User: The target is a bacterial DUF5615 domain-containing protein: MRILLDENVDRRLKRDFTGGHEVVTVAEAGWVGKSNGEFLKLAEREFDVLLSTDKGIPHQQNLSGFDLTVLLLRARSNAYEDLAPLMDEVNAALESVESGTVVRISSDR
The starting minibinder is: QEIRAERAAVYVDGRLYLVLTFSVPSENSGEEIYLEMTFSKKPGEESEESFRRRARERFEKQVEKVRSQ

Backbone model:
Amino acid sequence: MRILLDENVDRRLKRDFTGGHEVVTVAEAGWVGKSNGEFLKLAEREFDVLLSTDKGIPHQQNLSGFDLTVLLLRARSNAYEDLAPLMDEVNAALESVESGTVVRISSDR
Amino acid sequence: QEIRAERAAVYVDGRLYLVLTFSVPSENSGEEIYLEMTFSKKPGEESEESFRRRARERFEKQVEKVRSQ
Repeated sequence: MRILLDENVDRRLKRDFTGGHEVVTVAEAGWVGKSNGEFLKLAEREFDVLLSTDKGIPHQQNLSGFDLTVLLLRARSNAYEDLAPLMDEVNAALESVESGTVVRISSDR
Repeated sequence: QEIRAERAAVYVDGRLYLVLTFSVPSENSGEEIYLEMTFSKKPGEESEESFRRRARERFEKQVEKVRSQ
């Protein structure tokens, strides 16, 4: 699958994907600085999955309506060492993806 | 081991949304791992019954992968 890493996701997470996916950062796609609506429209056209951090925005109205699987991570910080432990759950979710689905994976309340 | 599942179905602008949640204690941090999955059905795609069955099957697959047993 083609997986987009949002600009707030540490690019070192690319190495923690399993399953032979094509992983592209927002910078590599040339999409730095786009508005949220513009960004999501581009992403649904060219990617299967978006991996991002949780922004607290109601996702059922804005995110699940796109032809994307959106994975949102939340940990103590966005540091690589705090996000990387969630990658087991990310890789498990990638075994069975479904467009119009938002998955939030959190280790911090 | 504690497992919680919560289902909520709501209509917003003609779309049906289903939110399913699950939590389990993390061995590594002592904190809970929370999984929340949101599914949406566009108007006219599939029956509500088929949508709920598909969404639940997908959620249960993810829960099984998160559970250690």
Where do they meet?

Reply: Binder strand 3 pairs with a target strand, with backbone hydrogen bonds from Y34, E36 and T38 to the target's S106, R104 and V102. Binder helix 1 lies against target residues from E89 to E98. All structures and binding changes here are computed predictions, not observations.

User: Each step builds on the running best, initially this design. My first claim is that L35A binds better. Agree or disagree?

Reply: Disagree; it is predicted to bind worse. On strand 3, L35 only grazes the target's V103, R104 and I105, yet alanine leaves no reliable pose. Leucine's bulk may support the strand's shape.

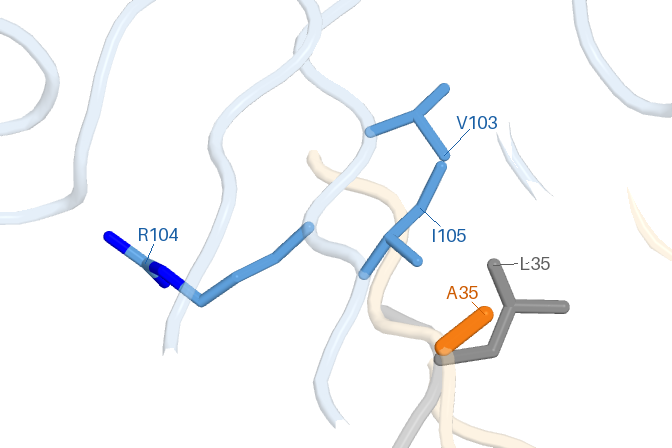
L35A near target V103, R104 and I105, with the old side chain gray, the new one orange and target residues blue. Throughout, dashed lines are the polar contacts of just the one model drawn; the text goes by what most predictions agree on, which may be fewer bonds.

User: Are R15L, E36Q and F39Q together neutral?

Reply: No, they are predicted to be detrimental, and the binder's placement becomes uncertain. R15 on strand 2 hardly reaches the target, but E36 forms a salt bridge with target R104, and F39 rests on target T101. Losing the charge or the ring could matter.

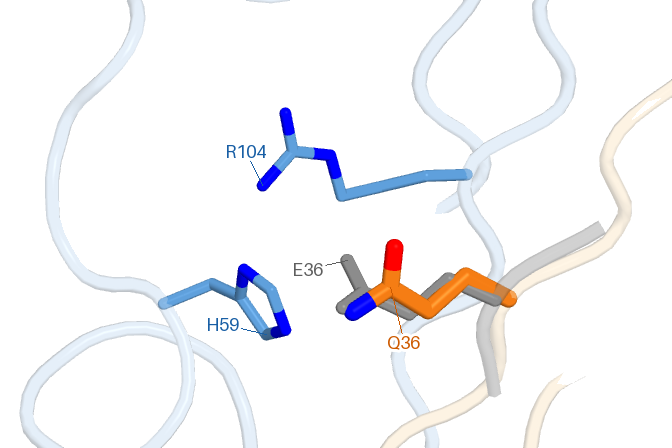
E36Q overlaid on the earlier pose, near target H59 and R104.

User: Is Q62T worth pursuing?

Reply: Yes, predicted binding is far better, making it the running best. On helix 1, Q62 hydrogen-bonds to the backbone of target E89 and A93. Threonine keeps the packing on A93 and bonds to target S96 instead. Binder Y17, K61 and Q69 also gain packing, so the shorter side chain may allow a closer fit.

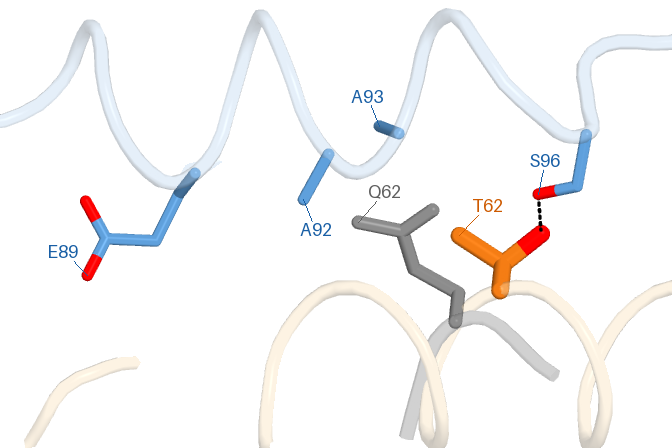
Q62T beside target E89, A92, A93 and S96.

User: Is a variant with Y34M, E36Y and F39Y worth synthesizing for tighter binding?

Reply: No, it is expected to bind far worse, with no dependable pose. These strand 3 positions contact target S106, R104 and T101 in the running best. Tyrosine cannot replace E36's salt bridge, though any of the swaps could contribute.

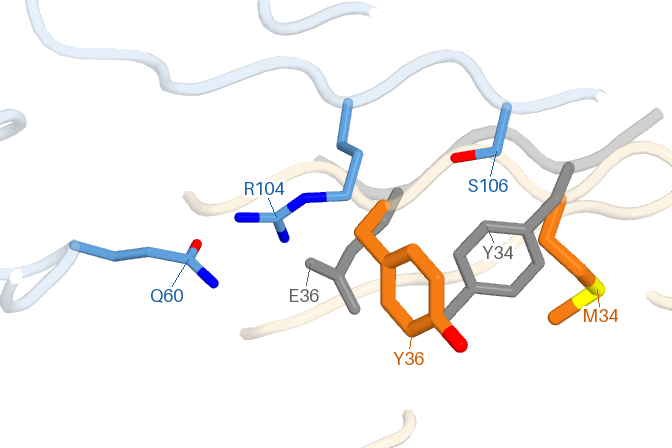
E36Y and Y34M overlaid on the earlier pose, near target Q60, R104 and S106.

User: Is I33R expected to enhance or reduce affinity?

Reply: It is expected to reduce it. Arginine keeps this strand position's contact with target S107 and adds a salt bridge to target E89, but binder R58 loses its hydrogen bond to target S96. An added charge pair need not be a net gain.

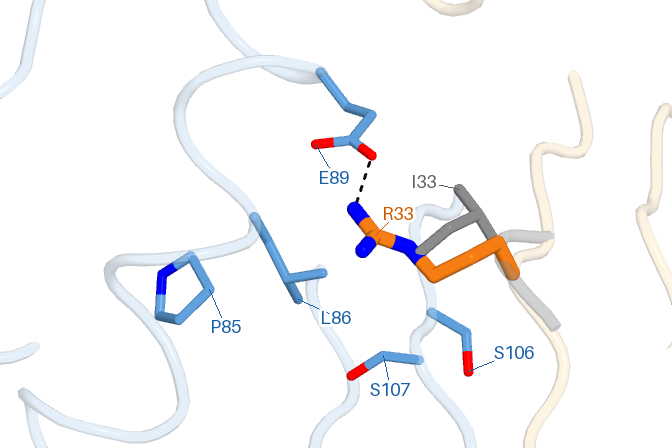
I33R among target P85, L86, E89 and S107.

User: In the model, does Y34F tighten or loosen the complex?

Reply: It tightens the modelled complex and is carried forward. The backbone bond to target S106 stays, while the ring, now without its hydroxyl, shifts its packing from S106 to target R109. Binder I33 and L35 gain hydrophobic contacts with target L86 and I105, which may outweigh E36's lost bond to target Q60.

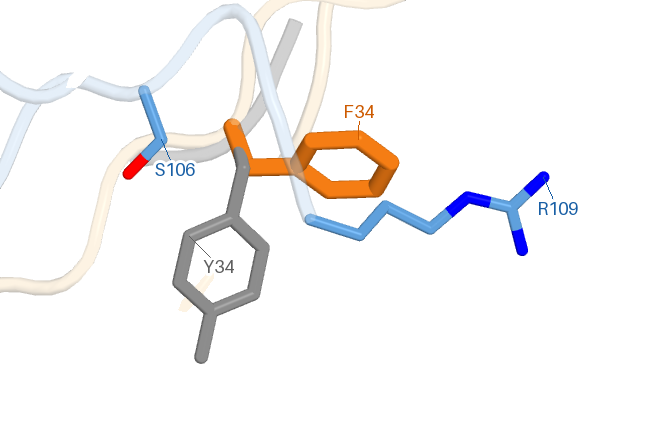
Y34F beside target S106 and R109.

User: I claim that Y17V, F34N and Q69R beat the running best. Agree?

Reply: Disagree; predicted binding is worse. The terminal R69 gains a salt bridge with target D88, but V17 gives up tyrosine's hold on target Q61. N34 keeps the strand pairing but not the packing on target R109. Losing both rings may cost more than the bridge returns.

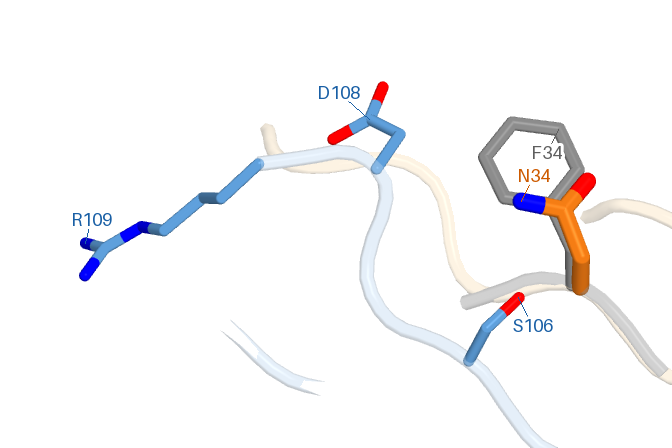
F34N beside target S106, D108 and R109.

User: Is the combination of K61R, T62Q and V66I neutral?

Reply: No, it is predicted to be highly detrimental. Along helix 1, position 61 still only brushes target S96, Q62 lacks threonine's bond to S96, and position 66 moves from target A92 to E89. Strand 3 also loses packing. Undoing Q62T is a plausible cause, though this step does not isolate it.

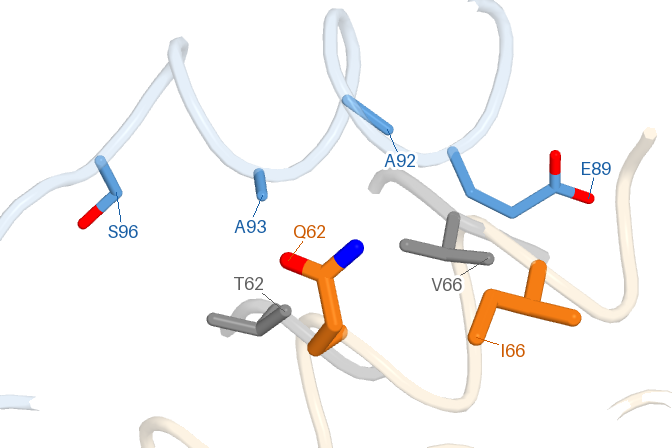
T62Q and V66I beside target E89, A92, A93 and S96.

User: Is P25D worth pursuing?

Reply: Not for binding, which is predicted to stay about the same. Neither residue at this strand 2 position makes lasting contact with the target, and P25 stays.

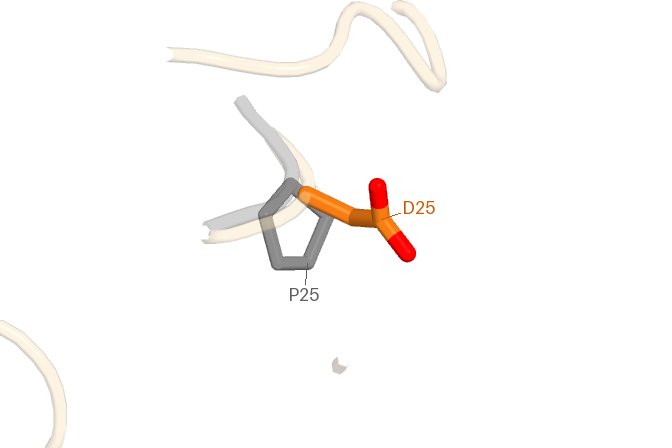
P25D, with no target residue close enough to draw.

User: Would you synthesize Y17W with M37V and K65L for tighter binding?

Reply: No, predicted binding is far worse, and no clear pose emerges. Beforehand, binder Y17 holds target Q61, M37 lies on target V103, and K65 pairs with target E95. With separate patches changing together, the cause is unresolved.

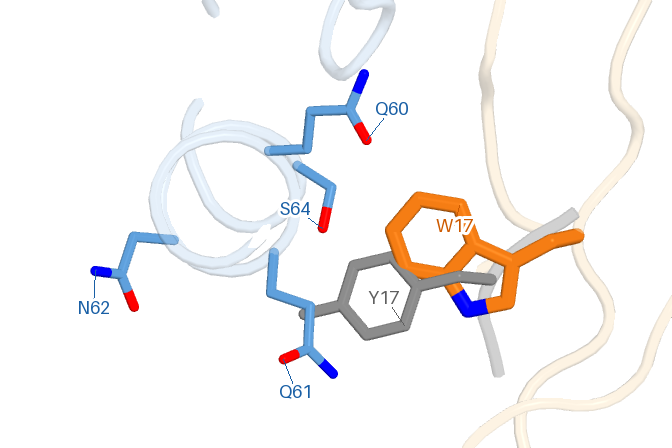
Y17W near target Q60, Q61, N62 and S64.

User: Should Q69N raise or lower affinity?

Reply: It is expected to do neither. The shorter amide still bonds to the backbone of target D88 and touches target A92. The running best keeps Q69.

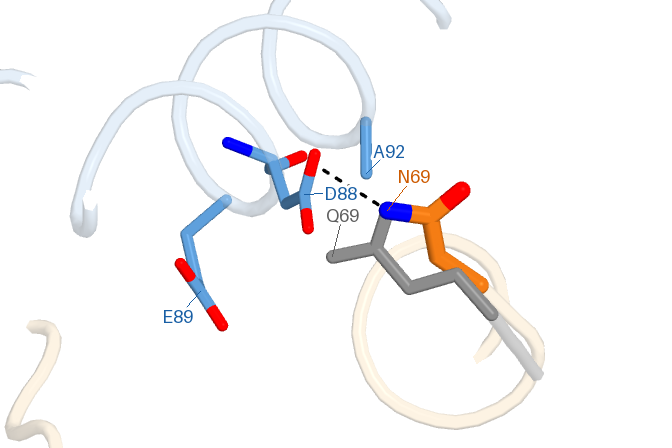
Q69N beside target D88, E89 and A92.

User: Does T38I tighten or loosen the modelled complex?

Reply: It loosens it in the model. Isoleucine keeps the backbone bond to target V102 and even adds packing there, so the contacts do not explain the loss.

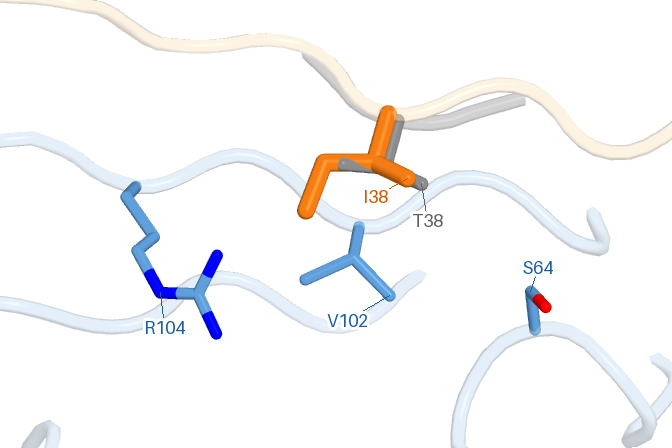
T38I near target S64, V102 and R104.

User: Suppose I claim that F34P is a better binder. Do you agree?

Reply: I disagree; it is predicted to bind far worse, without a trustworthy pose. F34 pairs with the backbone of target S106 and leans on target R109. Proline lacks both the aromatic ring and a backbone NH, so it probably disrupts the strand pairing.

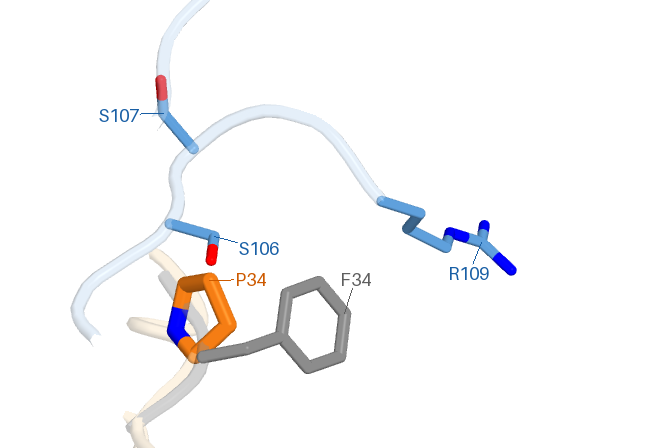
F34P overlaid on the earlier pose, near target S106, S107 and R109.

User: Is L35Y a neutral swap?

Reply: No, it is computed to be detrimental. Tyrosine keeps leucine's contact with target I105 and reaches target E89, but binder K65 and V66 lose their packing on target A92. Since alanine also fares worse, leucine's intermediate size may fit best.

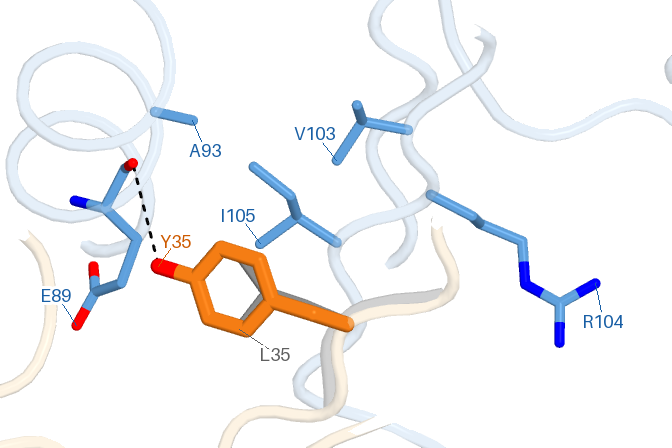
L35Y among target E89, A93, V103 and I105.

User: Are S29R, E32N and K65L worth pursuing together?

Reply: Yes, predicted binding improves, and all three join the running best. Unlike serine, R29 reaches from its loop to target P85 and the acidic D88 and E89. On strand 3, where E32 makes little contact, N32 extends the backbone pairing to target D108. L65 loses lysine's salt bridge to target E95 but keeps its packing. Some packing at binder positions 33 to 35 is lost, and no single swap can take credit for the net gain.

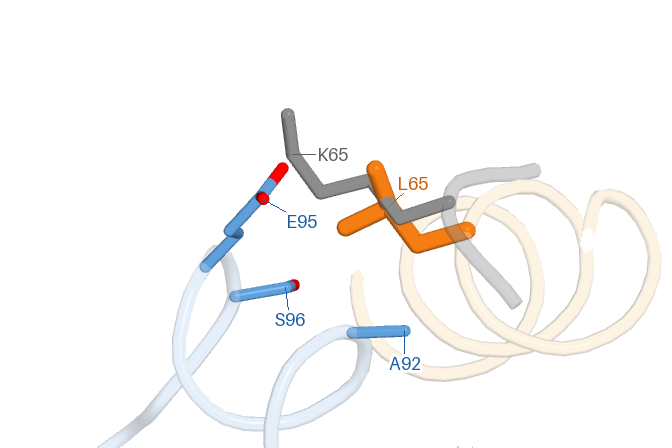
K65L beside target A92, E95 and S96.

User: Are A8I, E31R and Q69N expected to enhance or reduce affinity?

Reply: Together they are expected to reduce it. Position 8 on strand 1 stays off the interface, and N69 keeps its packing. On strand 3, R31 trades glutamate's bond to target S107 for contacts with target P85 and E89, while binder F34 and R58 lose contacts. Reaching for that acid may disturb the fit.

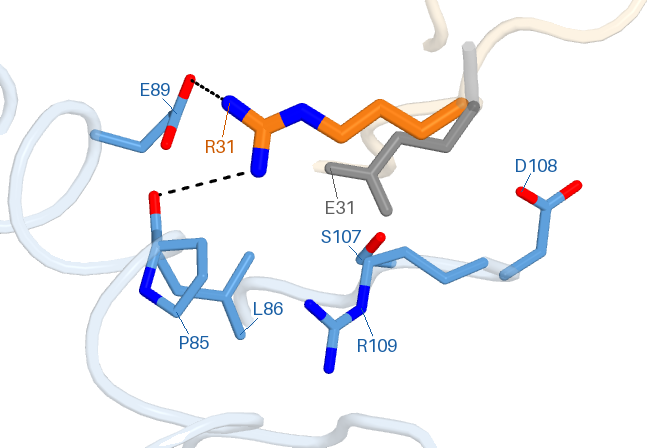
E31R among target P85, E89, S107 and R109.

User: Does F39L tighten or loosen the complex?

Reply: It loosens the modelled complex. Phenylalanine sits against target T101, whereas leucine only skims T101 and E98. The broader ring seems to cover this patch better.

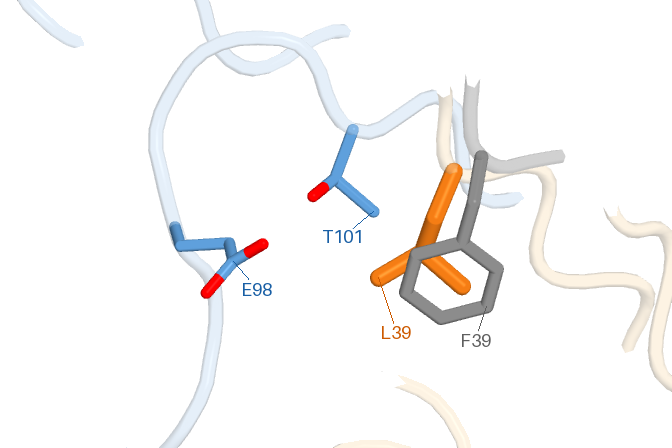
F39L beside target E98 and T101.

User: My claim is that E31L, N32Y and I33Y improve binding. Agree or disagree?

Reply: Disagree; the prediction is worse. L31 loses the hydrogen bond to target S107, Y32 exchanges its bonds to target D108 for packing on R109, and Y33 scarcely meets target E89, where isoleucine packs. This polar stretch of the target seems poorly served by the greasier set.

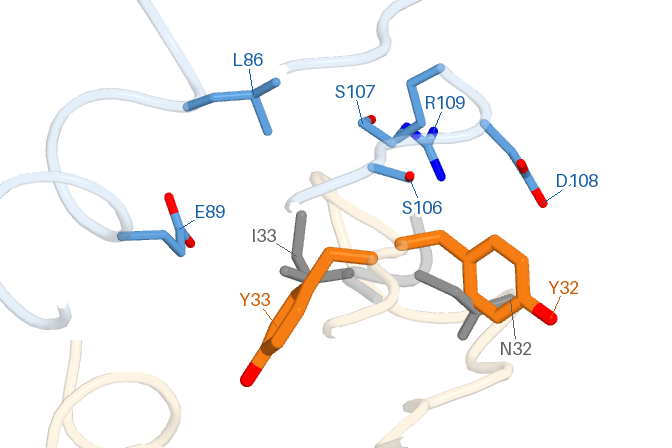
N32Y and I33Y near target E89, S107, D108 and R109.

User: Is N28S neutral for binding?

Reply: Yes, it is predicted to be about neutral. Neither residue at this loop position engages the target consistently, and N28 stays.

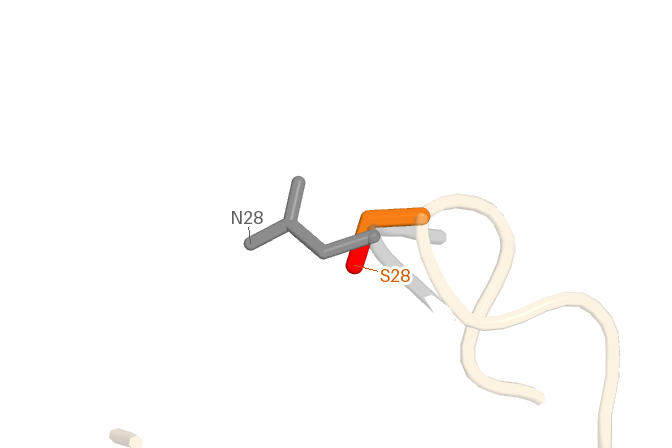
N28S, with no target residue near enough to show.

User: Which design is best overall?

Reply: The one carrying S29R, E32N, Y34F, Q62T and K65L: QEIRAERAAVYVDGRLYLVLTFSVPSENRGENIFLEMTFSKKPGEESEESFRRRARERFEKTVELVRSQ
It is predicted to bind far better than the start, with a confidently modelled interface.

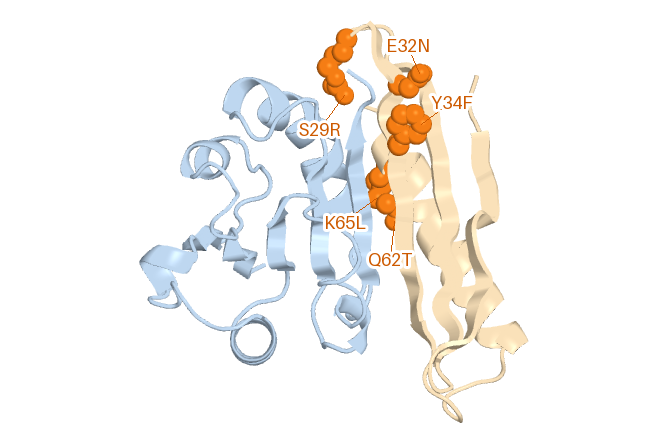
The final complex, with the target pale blue, the binder pale orange and side chains that differ from the start as orange spheres.

User: What does this target want from a binder?

Reply: The predictions favor a strand whose positions 32, 34, 36 and 38 pair with the backbone of target D108, S106, R104 and V102. Single swaps support isoleucine at 33, phenylalanine at 34 and 39, leucine at 35 and threonine at 38. Combined swaps suggest, less firmly, polar side chains at 31 and 32, an acid at 36 facing target R104, and arginine at 29 facing target D88 and E89.

On the binder's helix, they favor the small, polar T62 against target A93 and S96. In the best model, R54 and R58 also pair with target E98, while the hydrophobic L65 and V66 cover the target's helix.

They argue against proline in the pairing strand, a much smaller or larger residue at 35, and new salt bridges that come at the expense of existing contacts.